User: An arginine on one of the target's helices is ringed by three antibody aspartates in the starting model. The target is a DUF2188 domain-containing protein from Actinomycetes, and the binder is an antibody Fv.

Target: MSQPPVETYYENGKWKDKVEGKERAFKTFETKAEAQAAGRERAKELETEHIIKNMDGKISEKKSYGNDPRPPKGSRG

Starting Fv: VH: EVQLLESGGGLVQPGGSLRLSCAASGFTFSKYNMNWVRQAPGKGLEWVSSIRRLRGSTYYADSVKGRFTISRDNSKNTLYLQMNSLRAEDTAVYYCAGGSLPKGMAVWGQGTTVTVSS VL: DIQMTQSPSSLSASVGDRVTITCRSSQRIDSDLNWYQQKPGKAPKLLIFVASKLYSGVPSRFRGSGSETDFTLTISGLQPEDSATYYCQQRDSKVYTFGGGTKVEIK

Predicted starting complex, target first:
Amino acid sequence: MSQPPVETYYENGKWKDKVEGKERAFKTFETKAEAQAAGRERAKELETEHIIKNMDGKISEKKSYGNDPRPPKGSRG
Amino acid sequence: EVQLLESGGGLVQPGGSLRLSCAASGFTFSKYNMNWVRQAPGKGLEWVSSIRRLRGSTYYADSVKGRFTISRDNSKNTLYLQMNSLRAEDTAVYYCAGGSLPKGMAVWGQGTTVTVSS
Amino acid sequence: DIQMTQSPSSLSASVGDRVTITCRSSQRIDSDLNWYQQKPGKAPKLLIFVASKLYSGVPSRFRGSGSETDFTLTISGLQPEDSATYYCQQRDSKVYTFGGGTKVEIK
């Protein structure tokens, strides 16, 4: 099963990160740059997409952080 | 306080293997994303590998893919780097580094030296 | 891969000077760019994260700015203890990339 994306978005005067399908943000920041950095790292942790939305809610960027295909034995932890 | 301490460096012949360890203390290790960064003599910093908390997702620089394996044991607060098929260009000081979101590499060890020489 | 080009490779300046170091990425990034200071024989130290946020305990004479492809580290009022090599690092992609470094020497 694929993991849901991580969203970075603006709400109630703050920049926030959430996993799609969850009601509450897992991180809240004053700046977009901080929220984007945190959301990107969470997307890497979950091996999923990172979706960044503008203040108006439109998607400004979408990046995938899925893993590479499994390499030969002994090349990965 | 907060510390990272690398060990396991040494002299090894080309084609050989080494396992580096990084012991963490003074913080909740399982909550940090961890990295290995190396620096060849007289050269700049080169990121080698990362391992994430939770699922343990791993990422590697192209220069080490297929030869190096990053891992962590949260019960021992230890980060590892298994280095196989070592080459002369792998000669460097190896640092472990990590941090909380979104700061990245806020905490660094003092490094351990790996020398790959015939 | 995202390449980071740092300039200058070295510079020499006097105590009190304003020093500017630049870092350019080969493609657009989302300001997930860090600056580190490294003194000879020591591990690097984080100075600035997310392009412009000063890490705890770092003197306010250090300032980061820029976005997208062009980033700048400025030292206003250079001090003797600022003699070091400075590195930028992008964290936008899966593969993190450091710049080549800028050695700052005191005249």

How should I read the comparisons?

Expert: Every structure and binding effect here is computed, not measured. Each step is compared with the current lead, the best design so far. HC and LC mark the antibody's heavy and light chains, each numbered sequentially. Residues without a chain label, like that arginine, Arg40, are the target's.

User: HC Arg55 rests against Leu46. What is the expected effect of HC R55L?

Expert: It is expected to diminish binding. Leucine touches Glu47 instead, the pose shifts, and HC Asn33 and HC Arg52 lose their bonds to Glu41. A shorter, branched side chain may fit this spot poorly.

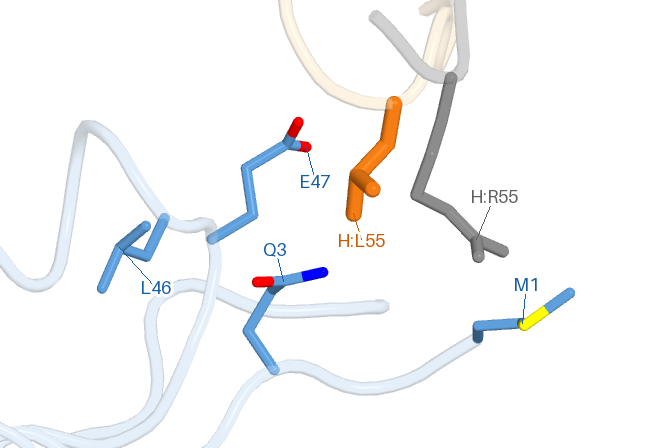
HC R55L near Leu46 and Glu47, with the old binder overlaid on the new pose: old side chain gray, new orange, target blue. Throughout, dashed lines are the polar contacts of just the one model drawn; only those that persist from model to model count as bonds in the text.

User: HC Tyr59 hydrogen-bonds to the Lys44 backbone, and LC Asp92 forms salt bridges with Arg40 and Lys63. How does HC Y59F/LC D92E look?

Expert: Very promising: predicted binding improves greatly, making this the current lead. The pose shifts and HC Phe59 has no lasting contact. LC Glu92 lies along Arg40 and Lys63, keeping the Lys63 bridge. Its extra reach may help, though this step cannot separate the mutations.

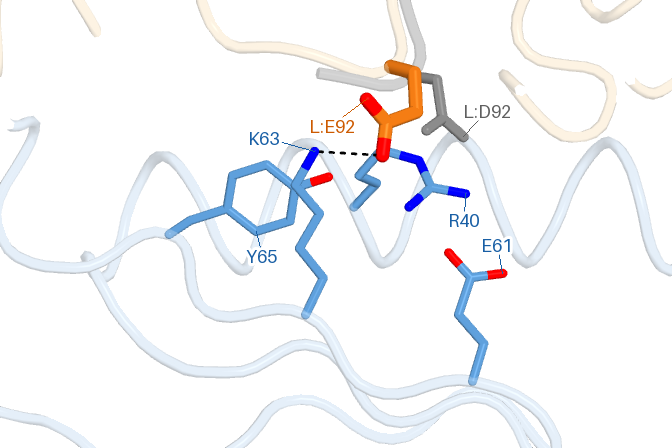
LC D92E with Arg40, Glu61, Lys63 and Tyr65.

User: LC Asp32 pairs with Arg40, and LC Val50 touches Ala33 and Glu34. Does LC D32Y/V50R improve affinity?

Expert: No, predicted affinity drops sharply, and no reliable pose emerges. Two bulky residues may crowd the helix while removing a salt bridge, but either could be responsible.

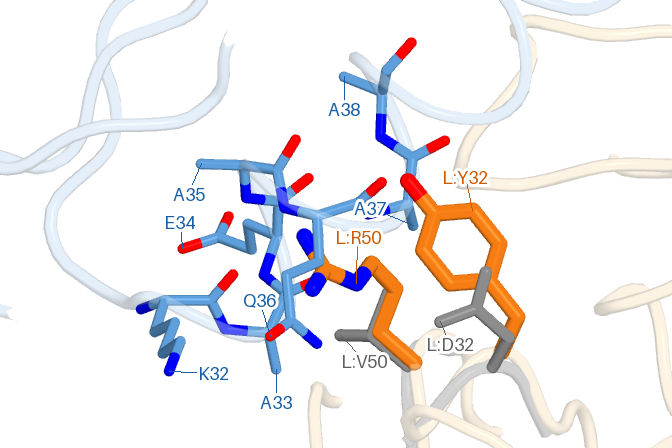
LC D32Y/V50R overlaid on the earlier pose, near Ala33, Glu34 and Ala37.

User: LC Asp30 also pairs with Arg40 and sits near Glu61. Does LC D30Y damage the interface?

Expert: No, it is predicted to benefit binding and becomes the current lead. Tyrosine lies against both Arg40 and Glu61. It probably relieves repulsion between the two acids while replacing the salt bridge with a broad ring contact.

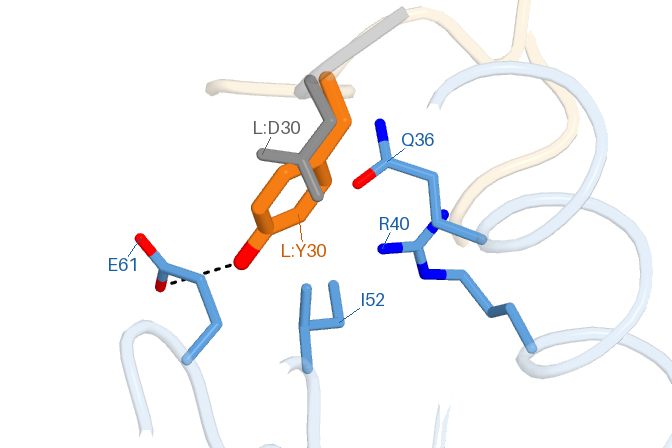
LC D30Y with Gln36, Arg40 and Glu61.

User: Next to that tyrosine, LC Ser31 only grazes Ala33 and Gln36. Is the target bound less tightly after LC Y30G/S31H?

Expert: Yes, less tightly in the model. Histidine meets Ala33, but glycine holds nothing, and LC Arg28 loses its bridge to Glu61. The added contact may not repay the missing ring.

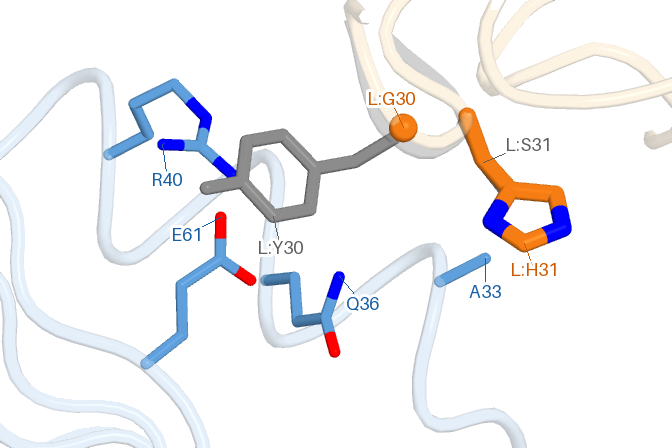
LC Y30G/S31H with Ala33, Gln36, Arg40 and Glu61.

User: HC Phe59 has no persistent target contact. Is the reversion HC F59Y worth pursuing?

Expert: Not for binding, which is predicted to stay about the same, so phenylalanine remains. The hydrogen bond to the Lys44 backbone returns without evident benefit. This points to LC D92E as the source of the earlier gain.

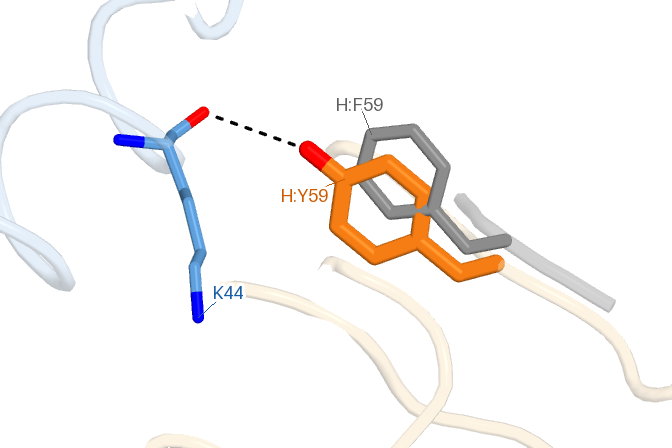
HC F59Y beside Lys44.

User: HC Leu54 touches Glu45 and Leu46, while LC Tyr30 covers Arg40 and Glu61. What should I expect from HC L54N/LC Y30I?

Expert: Expect much weaker binding. Asparagine keeps only Glu45 and isoleucine only Glu61, while LC Glu92 loses hydrogen bonds to Lys44 and Tyr65. Thinner packing at both sites is a plausible cause, with neither mutation isolated.

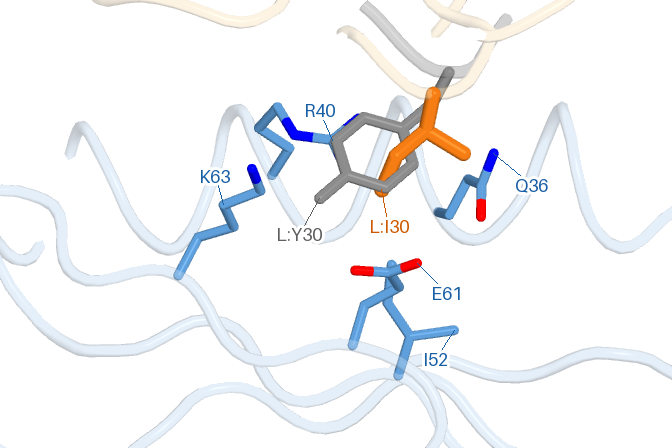
LC Y30I with Arg40, Glu61 and Lys63.

User: LC Glu92 bonds with Lys44, Lys63 and Tyr65. How does LC Y30G/E92F look, given that it also removes the ring against Arg40 and Glu61?

Expert: Poor; modelled binding deteriorates. Phenylalanine lies against Arg40 and Lys63 but cannot form a salt bridge, and glycine again touches nothing. Either loss could matter.

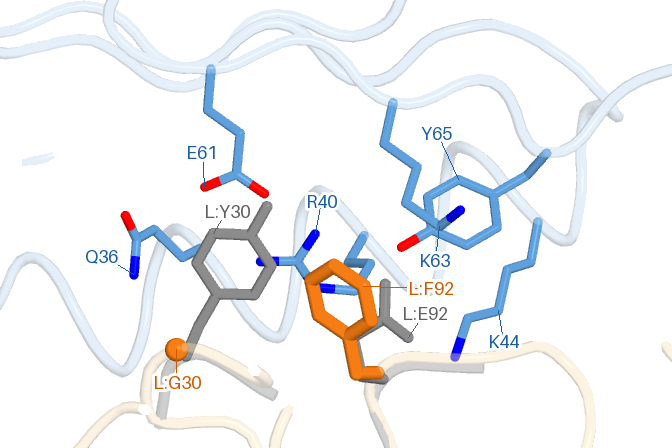
LC Y30G/E92F with Arg40, Glu61, Lys63 and Tyr65.

User: HC Arg52 lies against Lys44 and Glu45, whereas LC Tyr55 makes no regular contact. Does HC R52Y/LC Y55H raise affinity?

Expert: Yes, predicted affinity improves, and both mutations enter the current lead. HC Tyr52 keeps both contacts, and HC Arg55 gains a bridge to Glu47. Removing a positive charge beside Lys44 may explain it. LC His55 stays off the target, though an indirect contribution remains possible.

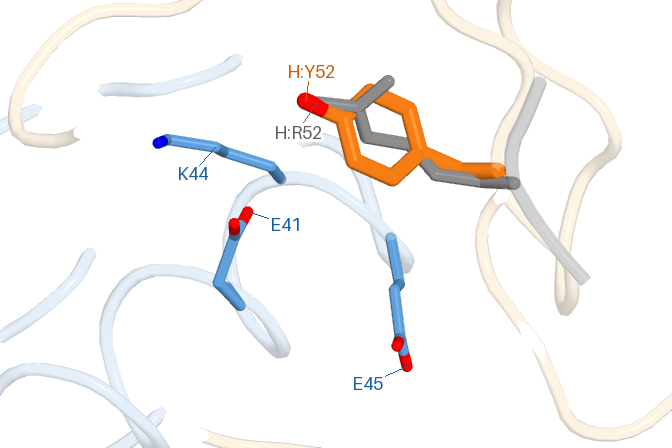
HC R52Y with Glu41, Lys44 and Glu45.

User: LC Glu92 now rests on Arg40, pairs with Lys63 and hydrogen-bonds to Tyr65. Does LC E92D hurt the interface?

Expert: Yes, predicted binding suffers badly. Aspartate bridges both Arg40 and Lys63 but loses the packing and one hydrogen bond to Tyr65. Contacts with Ala37, Glu41 and Arg42 also slip elsewhere. Charge alone seems insufficient: glutamate's extra methylene probably lets the whole interface seat properly.

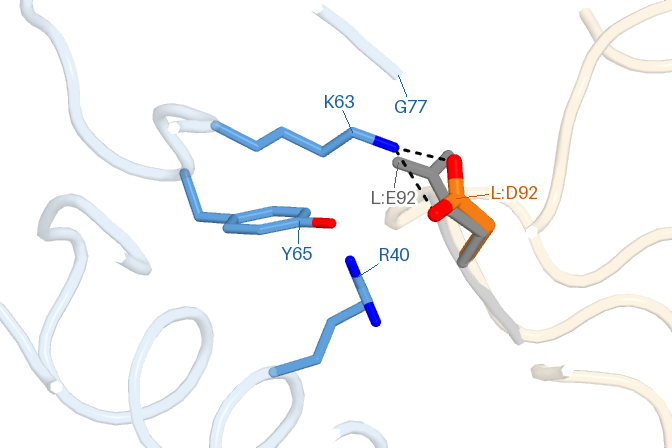
LC E92D with Arg40, Lys63 and Tyr65.

User: HC Tyr52 contacts Lys44 and Glu45, and HC Leu101 contacts Ala38, Glu41 and Arg42. Does HC Y52V/L101M loosen the grip?

Expert: No, the computed grip is about equally tight, and the current lead stays. Valine touches only Glu45, while methionine trades Arg42 for Lys27. Both hydrophobic replacements may be tolerated, or their effects may cancel.

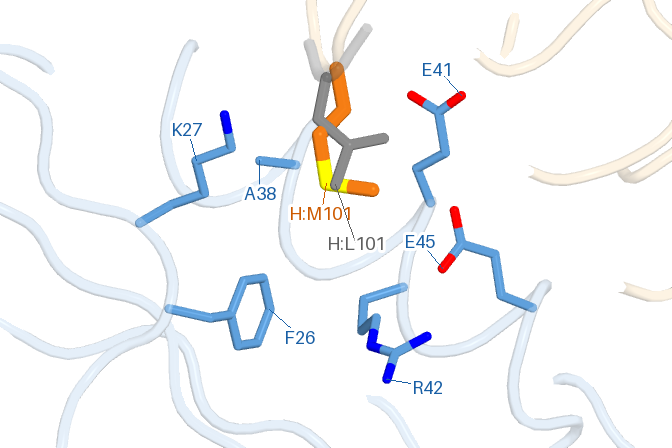
HC L101M with Lys27, Ala38, Glu41 and Arg42.

User: HC Arg55 now touches Gln3 and Leu46 and pairs with Glu47. Is HC R55M worth pursuing?

Expert: Not for binding; the prediction is essentially unchanged. Methionine loses the bridge but still lies against Leu46 and Glu47. Given leucine's result in the starting design, a long, flexible chain may matter more than charge.

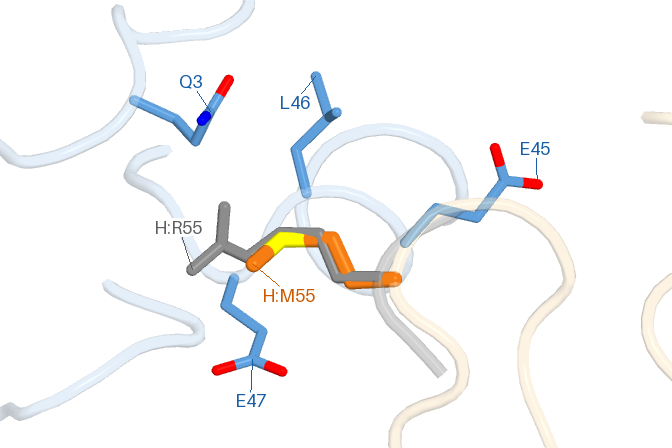
HC R55M with Gln3, Leu46 and Glu47.

User: HC Leu101 sits against Ala38, Glu41 and Arg42, and LC Asp32 against Ala37 and Arg40. What effect is expected from HC L101K/LC D32P?

Expert: It is expected to diminish binding severely, and the complex cannot be placed with confidence. Lysine would bring positive charge near Arg42, while proline removes the Arg40 bridge and may distort its loop. Both explanations are tentative.

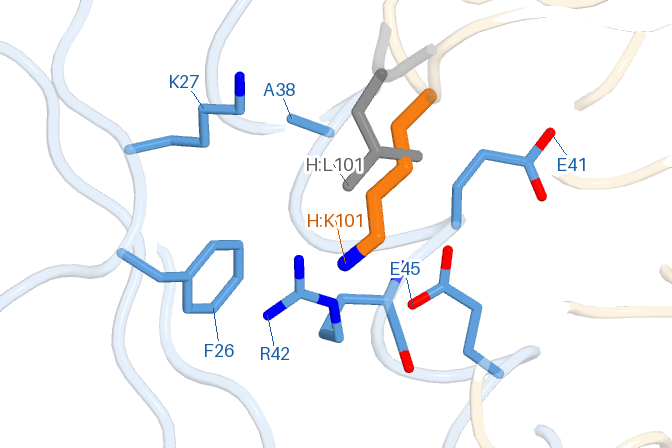
HC L101K overlaid on the earlier pose, near Ala38, Glu41 and Arg42.

User: HC Asn33 hydrogen-bonds to Glu45. How does HC N33K look?

Expert: Unremarkable, with predicted binding about unchanged. Lysine forms a bridge to Glu41, but HC Arg53 loses its bridge to Glu45. One ion pair apparently just replaces another.

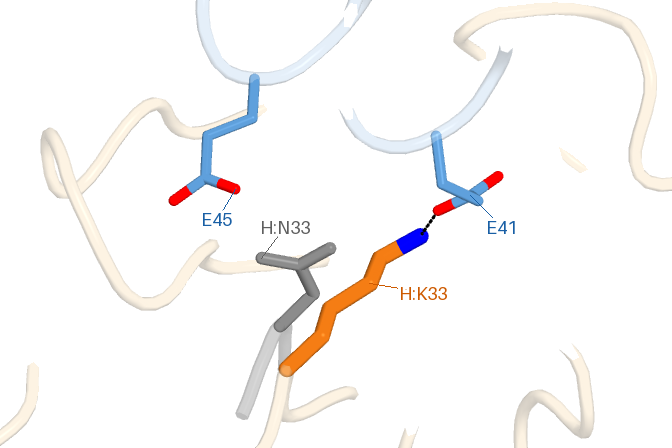
HC N33K with Glu41 and Glu45.

User: Does HC Y52S, which removes the ring lying on Lys44 and Glu45, improve affinity?

Expert: No, predicted affinity is roughly steady. Serine touches only Glu45. The ring therefore looks dispensable, consistent with the idea that losing arginine is what helps here.

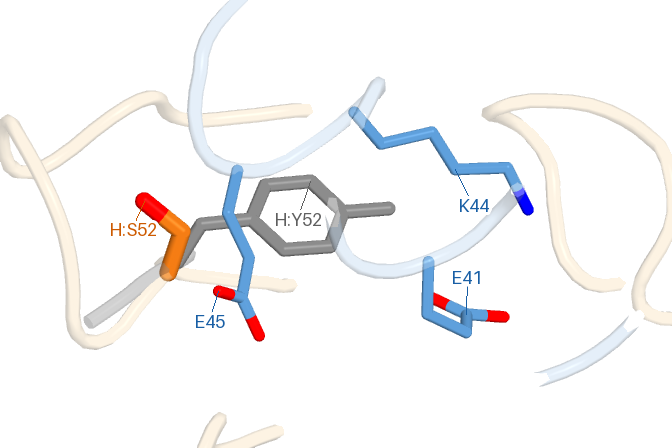
HC Y52S with Glu41, Lys44 and Glu45.

User: HC Asn33 bonds to Glu45, and LC Glu92 to Lys63 and Tyr65. Does HC N33R/LC E92F damage the interface?

Expert: Yes, binding is predicted to suffer. Arginine pairs with Glu41, while phenylalanine keeps the packing but forfeits the Lys63 bridge. Bridges to Glu45 and Glu47 also go. Since lysine is tolerated at HC 33, suspicion falls on LC E92F, although it is never tested alone.

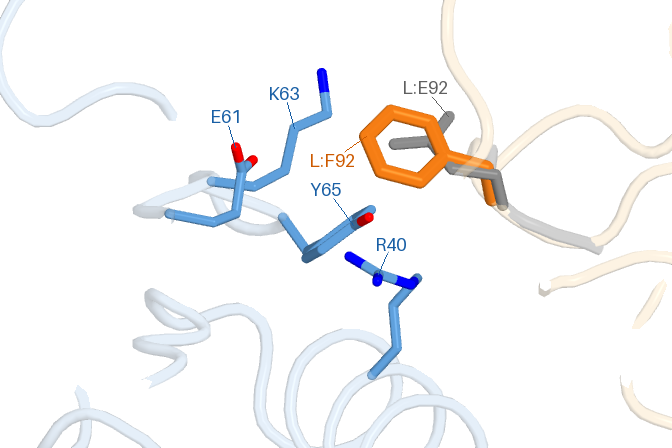
LC E92F with Arg40, Lys63 and Tyr65.

User: LC Val50 sits against Ala33 and Glu34. Is the target held less tightly after LC V50W?

Expert: Yes, far less tightly by prediction. Tryptophan reaches Phe29, Glu34 and Ala37, but HC Pro102 loses Phe29, Ala37 and Ala38. The large ring appears to push the proline off its hydrophobic patch.

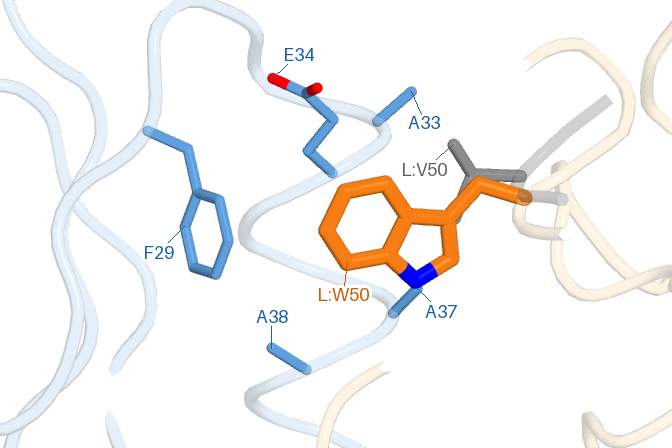
LC V50W with Phe29, Ala33, Glu34, Ala37 and Ala38.

User: HC Tyr52 touches Lys44 and Glu45, and LC Asp32 touches Ala37 and bridges to Arg40. Is HC Y52L/LC D32T worth pursuing?

Expert: No, it binds worse in the model. Leucine preserves both contacts, but threonine keeps only Ala37, and LC Tyr30 also leaves Arg40. Because HC 52 accepts other neutral residues, the lost aspartate is the likelier cause.

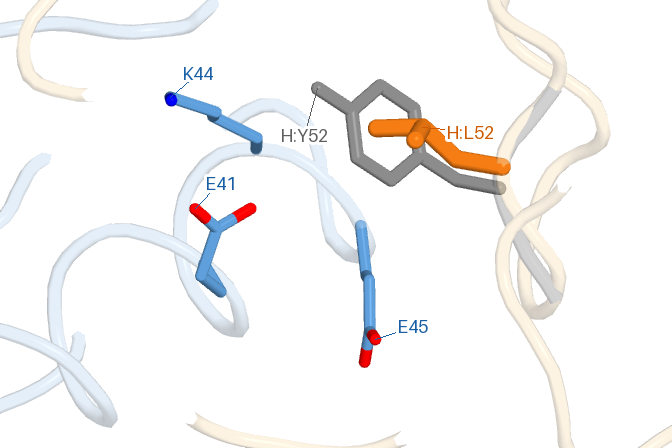
HC Y52L with Glu41, Lys44 and Glu45.

User: Which design comes out best overall?

Expert: The one carrying HC R52Y/Y59F and LC D30Y/Y55H/D92E. It has a confidently modelled interface and is predicted to bind far better than the start.

Final Fv: VH: EVQLLESGGGLVQPGGSLRLSCAASGFTFSKYNMNWVRQAPGKGLEWVSSIYRLRGSTFYADSVKGRFTISRDNSKNTLYLQMNSLRAEDTAVYYCAGGSLPKGMAVWGQGTTVTVSS VL: DIQMTQSPSSLSASVGDRVTITCRSSQRIYSDLNWYQQKPGKAPKLLIFVASKLHSGVPSRFRGSGSETDFTLTISGLQPEDSATYYCQQRESKVYTFGGGTKVEIK

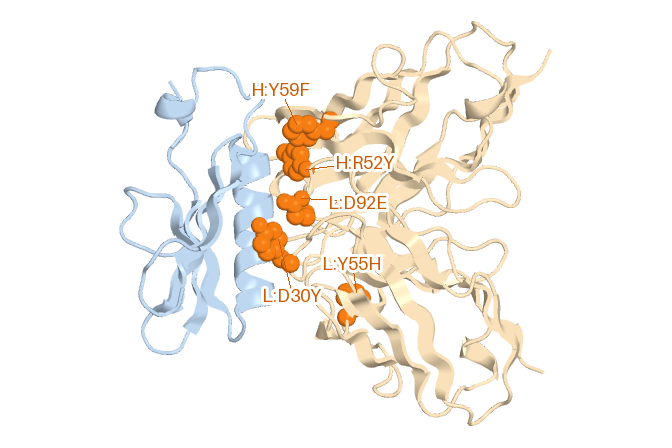
The whole final complex, with the target pale blue, the binder pale orange and side chains that differ from the start as orange spheres.

User: What does this target want from a binder?

Expert: The predictions favor surrounding Arg40 with a mix of packing and charge. That means tyrosine at LC 30, spanning Arg40 and Glu61, and glutamate at LC 92, long enough to lie along Arg40 while bonding to Lys63 and Tyr65. Aspartate at LC 32 probably matters too, though it is only ever changed alongside another position.

Around Phe29, Ala33, Ala37 and Ala38, they favor compact hydrophobic residues at LC 50 and HC 102, with leucine or perhaps methionine at HC 101. Farther along the helix, HC 52 seems to suit neutral side chains of various sizes, and HC 55 a long, flexible one. The lead also holds Glu41 through LC Arg91 and LC Tyr96, and Glu45 through HC Arg53, though these positions go untested.

The things to avoid are bulk at LC 50, shortening LC Glu92, and probably like charges beside Glu61 or Lys44. An added hydrogen bond or salt bridge brings little predicted gain by itself, especially when it displaces a neighbor's.